Interviewer: The target is a DUF2203 family protein from Fictibacillus, and its site is a mostly helical surface mixing nonpolar side chains with glutamates and glutamines.

Target: MKVFTLEEANQLLPVISRELETLENIQYLFEKDYEEFQGMQLYLTEDDAEYWEEHFRVMEMQAEHCIHNILSFGVLFEDLEAAVIRFPAIFNGKEGFFRWTPDEPTVMSYLENSKETEECVSLIN

Starting minibinder: GRRRRRRAIRILERRLERLRARLARLREAAPDDPDGPPNAAGAMLLEIAIAITEAMIEDLEEELDDDDDDD

Computed backbone of the complex, before any changes:
Amino acid sequence: MKVFTLEEANQLLPVISRELETLENIQYLFEKDYEEFQGMQLYLTEDDAEYWEEHFRVMEMQAEHCIHNILSFGVLFEDLEAAVIRFPAIFNGKEGFFRWTPDEPTVMSYLENSKETEECVSLIN
Amino acid sequence: GRRRRRRAIRILERRLERLRARLARLREAAPDDPDGPPNAAGAMLLEIAIAITEAMIEDLEEELDDDDDDD
């Protein structure tokens, strides 16, 4: 398991943000296309429906690729829907995680493994 | 007409059942994995498909109820 310094984690944020944006775009297009598909369901032949289903399978694979790319850096998802990312870290001699979301410009918090409440320590003070 | 709407609802309900079954299988196959759950993005897209299908069924059911009220 890779252990990140604060600098290493912050250097990955642009790449992780790009993959998360791609995933968000895929979700948007999937929703739009799925609405169109459902709106035509009375008129679809079996061949048409199979074509649409293949289209959705391709989109599912593309979305999974985004997740795999992010995981390949050695990071973890705390919450995929909220896009909460954890970086395994040792900070001030303690094992834990840096914690980041895309609405934060840098990694701003640390979560120590030994704390049961999962209270984050602010890194900006 | 009403017959077309009722047929559409039956088709959508069968599709919804299959979508829910597929989502349940993905969640069953994704236990406590420290690298995150496998197929997590797929599950998110299935949830979108389920929500859209549920909404379409509701819309069609409301249209049937409105037609009944006009009688």

How do they meet?

Designer: Through two binder helices. All structures and binding effects here come from computation, not from experiment.

Interviewer: The first design changes the binder with R4H and R22Q. What happens?

Designer: R4 grazes target L42 and Y43, and R22 forms a salt bridge with target E60. The pair is predicted to be very harmful, leaving no reliable pose. Losing the bridge may contribute.

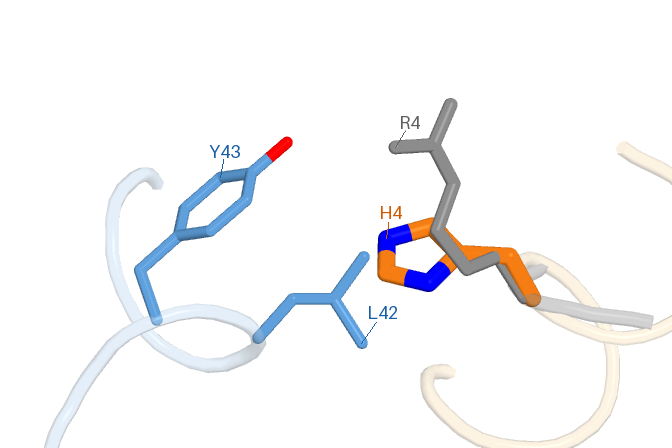
R4H near target L42 and Y43, with the old side chain gray, the new orange and target residues blue. The close-ups each come from a single predicted structure, whose polar contacts are dashed; the text counts only contacts that most of the models share.

Interviewer: What about L12F, where the leucine rests against target Q41?

Designer: Predicted affinity is lower. The binder sits differently, with F12 against target F37, A49 and E53, so the ring may favor a competing arrangement.

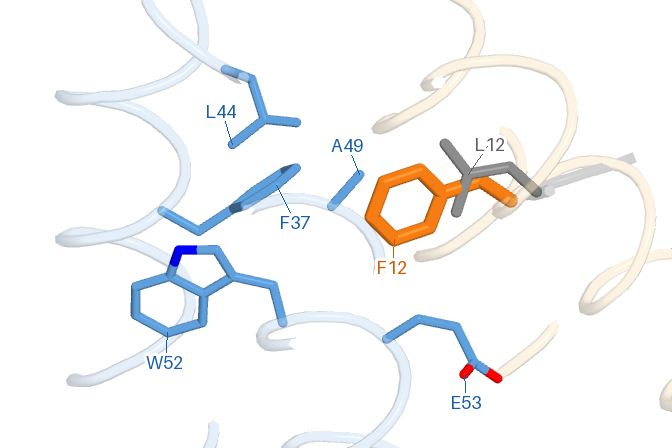
L12F with target F37, A49 and E53.

Interviewer: And A8H with L45Y?

Designer: A8 contacts target L42, while L45 lies against target Q27, F30 and E60. The modelled interface deteriorates sharply, and no dependable pose emerges. Either ring could be too bulky.

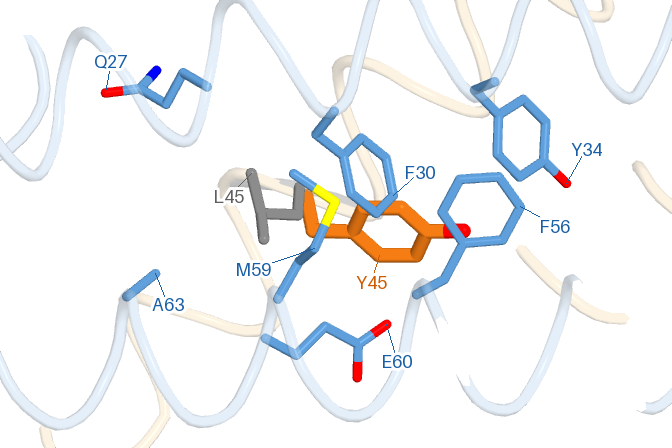
L45Y with target Q27, F30 and E60.

Interviewer: Suppose that leucine changes through L45M, alongside L46D?

Designer: L46 only brushes target E60. This design is strongly disfavored, with no convincing placement. The aspartate may repel that glutamate, though methionine could also be responsible.

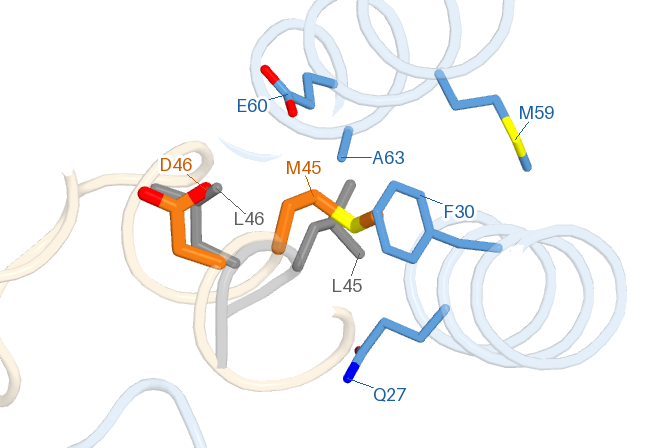
L45M and L46D near target F30 and E60.

Interviewer: How do L12Q, R15M and M44L fare?

Designer: L12 touches target Q41; R15 contacts target F37 and hydrogen-bonds to Q38 and Q41; M44 meets target Q27 and L80. Predicted affinity is about unchanged, so the start remains the baseline. Q12 hydrogen-bonds to target Q38, perhaps offsetting M15's faint contact, and L44 meets target Q27 and E81.

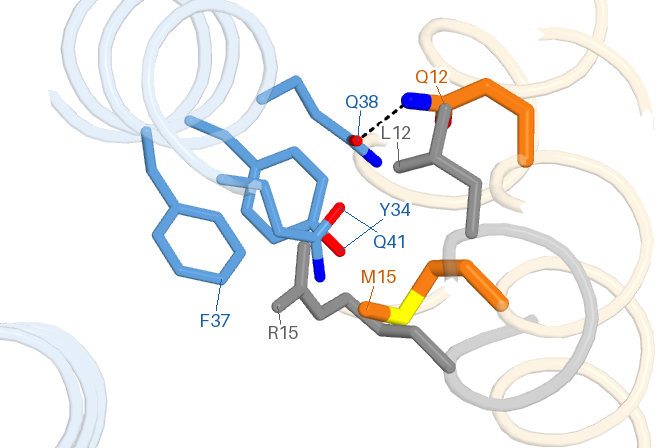
R15M and L12Q with target F37, Q38 and Q41.

Interviewer: What of A8Y with A41W?

Designer: A8 sits against target L42, and A41 against target A63 and E64. These substitutions are expected to reduce affinity greatly. The pose becomes uncertain, plausibly because close packing leaves little room for rings.

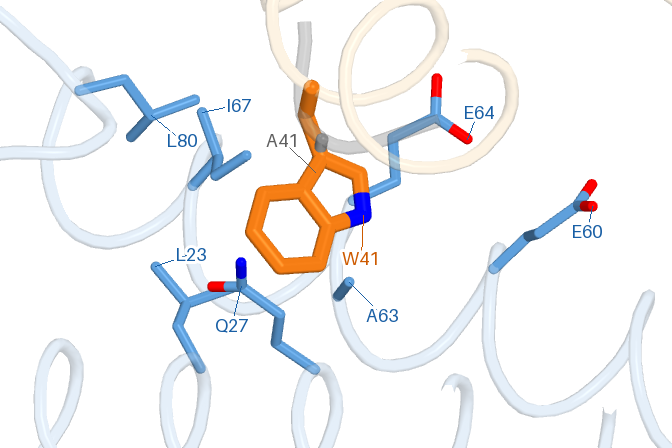
A41W with target A63, E64 and I67.

Interviewer: And L12A, P31E and M44L?

Designer: L12 meets target Q41, M44 meets target Q27 and L80, and P31 has no steady partner. The modelled interface improves, and all three enter the baseline. A12 skims target Q41, and L44 keeps target Q27. Binder R7 and M56 gain packing against target L42 and Q41, respectively, and binder R18 bridges to target E53. The helices may settle better, but no substitution earns individual credit.

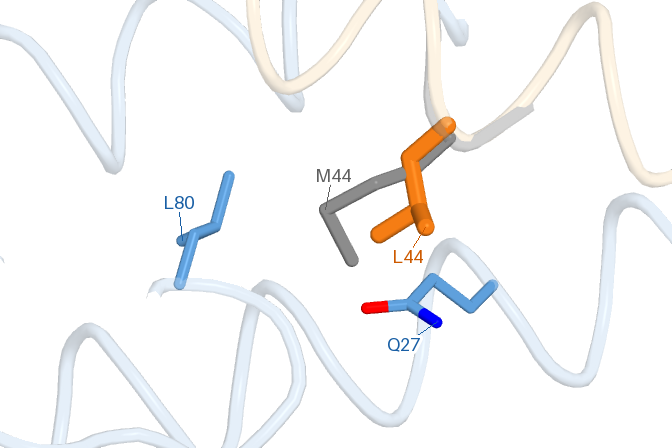
M44L with target Q27 and L80.

Interviewer: From there, what do A8Q, N39D and L45M do?

Designer: A8 contacts target L42 and makes a backbone hydrogen bond to Q41; N39 grazes target E64; L45 meets target Q27, F30 and E60. Predicted affinity is much lower, with no trustworthy pose. Crowding, charge repulsion or methionine's different shape could each matter.

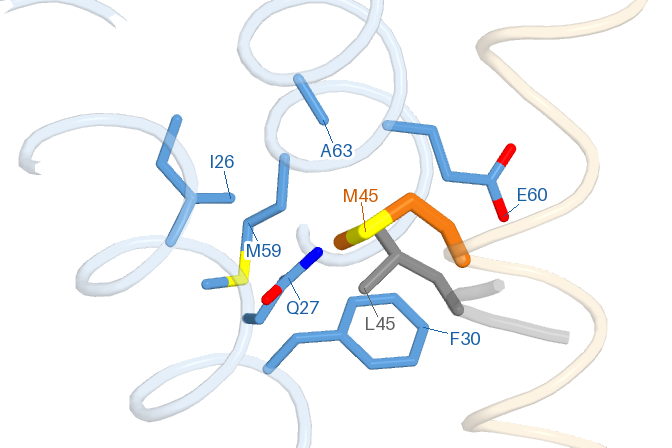
L45M with target Q27, F30 and E60.

Interviewer: How about I11Y, L46I and I48V?

Designer: I11 brushes target Q41 and L42, L46 brushes target E60, and I48 lies against target F30 and E31. The calculation disfavors this design. I46 and V48 keep those partners, but Y11 has no steady contact. Binder R7's packing and A8's hydrogen bond disappear, suggesting a loosened first helix.

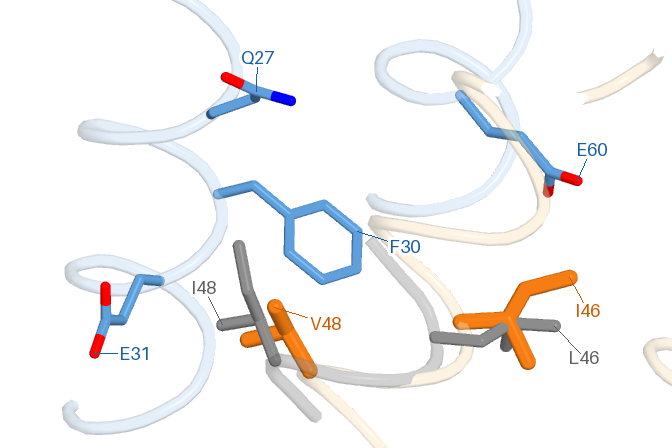
I48V and L46I with target F30, E31 and E60.

Interviewer: And L45W alone, at the leucine facing target Q27, F30 and E60?

Designer: It is predicted to be very harmful. No reliable pose remains, probably because tryptophan overfills a space that suits leucine.

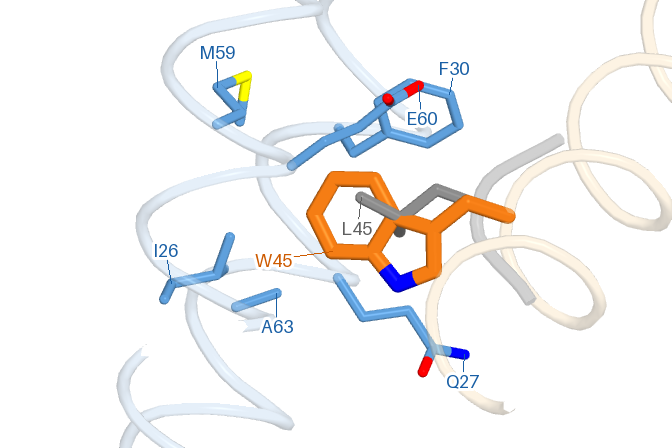
L45W with target Q27, F30 and E60.

Interviewer: What follows from R15S, R22N and L44S?

Designer: R15 engages target F37 and Q41, R22 pairs with target E60 despite nearby target R57, and L44 touches target Q27. The modelled interface deteriorates severely, leaving placement unresolved. The shorter polar side chains may fail to reach those partners.

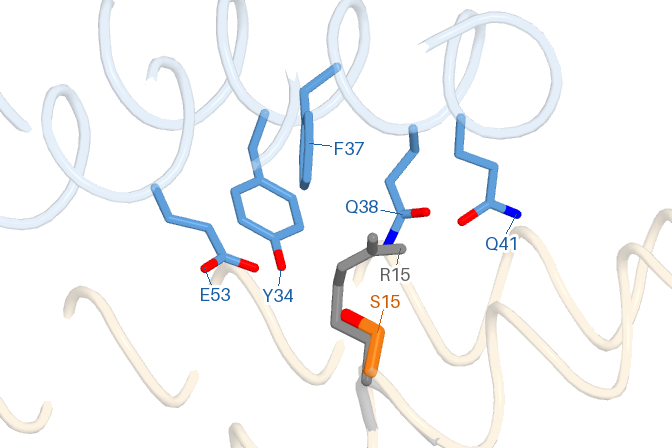
R15S with target F37 and Q41.

Interviewer: What if only that arginine, against target F37 and Q41, changes, as R15H?

Designer: That is predicted to be harmless, though the baseline keeps arginine. H15 retains target F37 and hydrogen-bonds to target Y34, perhaps compensating for polar contacts lost elsewhere.

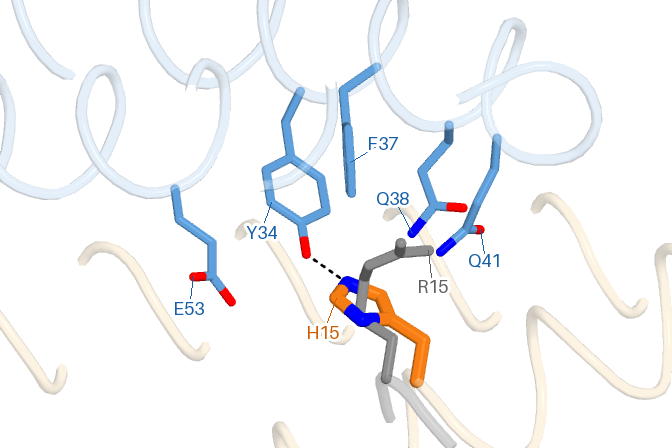
R15H with target Y34, F37 and Q41.

Interviewer: And A49S, where the binder's alanine nestles against target F30 and Y34?

Designer: Predicted affinity is far lower. S49 keeps target Y34 but loses F30, and binder E47 approaches the like-charged target E81. A hydroxyl probably suits this aromatic patch poorly, since burying it means shedding water.

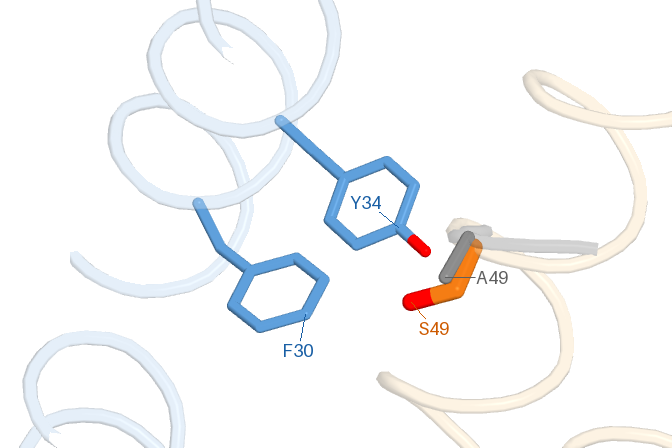
A49S with target F30 and Y34.

Interviewer: How do R22L, L46I and A49V compare?

Designer: R22 bridges to target E60, L46 grazes it, and A49 contacts target F30 and Y34. The calculation strongly disfavors them. V49 keeps both rings, but L22 and I46 lack steady contacts, and the binder shifts, losing its hold on target L42. The missing bridge or valine's branching may be responsible.

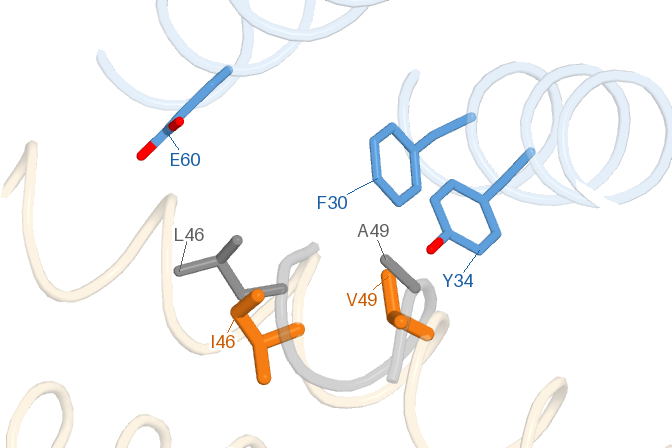
A49V and L46I with target F30, Y34 and E60.

Interviewer: What about L19E, where the leucine only skims target Y34?

Designer: It is expected to enhance affinity and joins the baseline. E19 hydrogen-bonds to that tyrosine, whose hydroxyl likely suits a carboxylate. Binder L44 and I48 gain packing against target L23 and Q27, respectively, although some polar contacts elsewhere vanish.

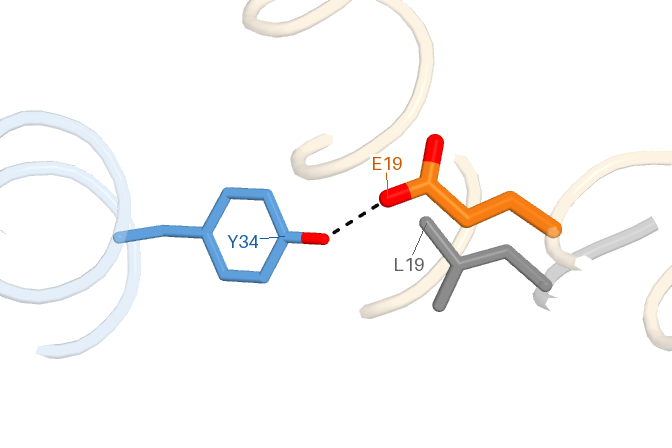
L19E with target Y34.

Interviewer: And A49M with I52A?

Designer: A49 touches target F30 and Y34, while I52 spans target E31, Y34 and E35. The modelled interface deteriorates. M49 keeps both rings, but A52 reaches only target Y34. Lost coverage or added bulk could explain it.

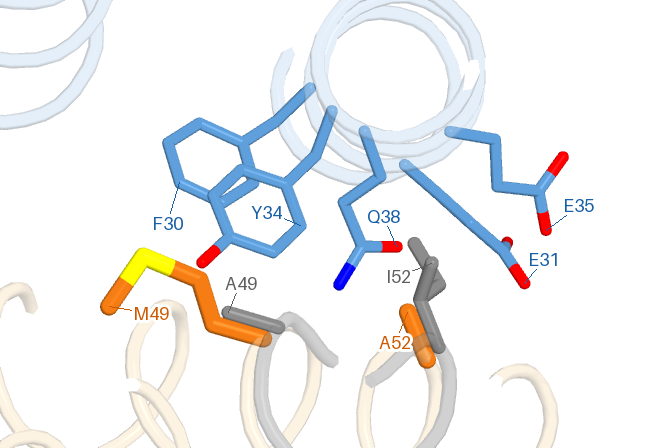
I52A and A49M with target F30, E31, Y34 and E35.

Interviewer: What happens with R15F, R22Y and I52M?

Designer: R15 engages target F37 and Q41, R22 pairs with target E60, and I52 covers target E31, Y34 and E35. Predicted affinity is much lower. In a shifted pose, F15 lies among target F37, W52 and F56, Y22 hydrogen-bonds to target E64, and M52 contacts target Y34 and Q38. The new rings may draw the binder out of position.

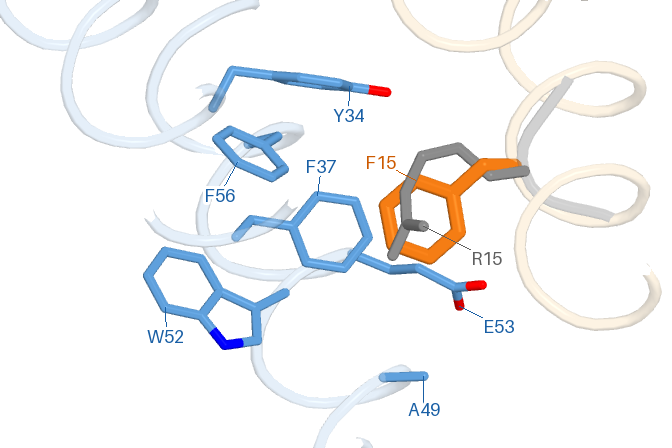
R15F with target F37, W52 and F56.

Interviewer: And A40L with I52M?

Designer: A40 scarcely reaches target I67 and L80, and I52 has the same partners as before. The pair is predicted to be helpful and is carried forward. L40 packs against target I67, F77 and L80, plausibly filling a hydrophobic patch. M52 keeps isoleucine's partners and adds a backbone hydrogen bond to target Q38, while binder R15 and T53 gain hydrogen bonds to target Y34. Either substitution, or both, may supply the benefit.

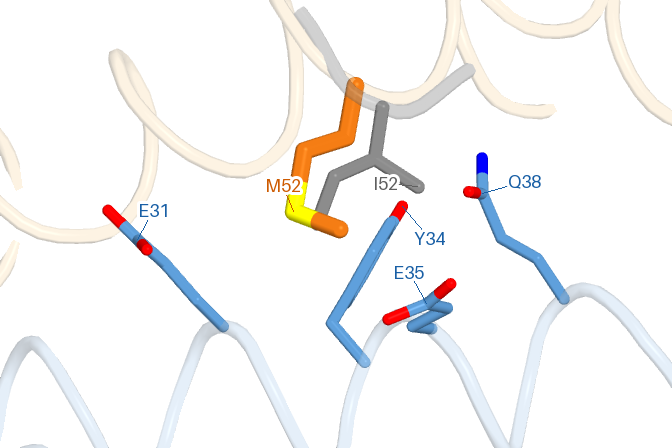
I52M with target E31, Y34, E35 and Q38.

Interviewer: Which design is best overall?

Designer: That one, combining L12A, L19E, P31E, A40L, M44L and I52M. Its predicted affinity is far higher than the start's, and its interface is confidently modelled.

Final sequence: GRRRRRRAIRIAERRLERERARLARLREAAEDDPDGPPNLAGALLLEIAIAMTEAMIEDLEEELDDDDDDD

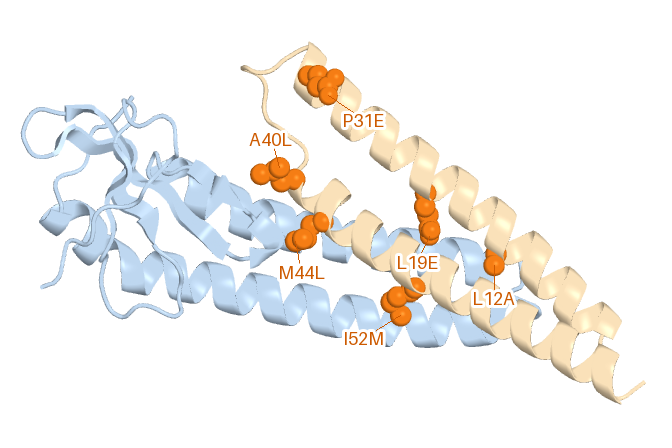
The final complex, with the target pale blue, the binder pale orange and the changed side chains as orange spheres.

Interviewer: So what does this target want from a binder?

Designer: The predictions favor a nonpolar face on the second helix, with carefully matched sizes. Binder L40 and L44 cover the patch around target L80, while binder L45, I48 and M52 follow the target helix bearing F30 and Y34. Between them, binder positions 41 and 49 do best as alanine among the variants tried.

Polar partners complete the interface: binder R15, E19 and T53 hydrogen-bond to target Y34, and binder R22 pairs with target E60. Histidine is tolerated at binder position 15. Every design replacing binder A8 or R22 is disfavored, though each also carries other substitutions.

The clearest things to avoid in the binder are tryptophan at 45, serine at 49 and phenylalanine at 12. New aromatic contacts that come with a displaced pose bring no predicted advantage here.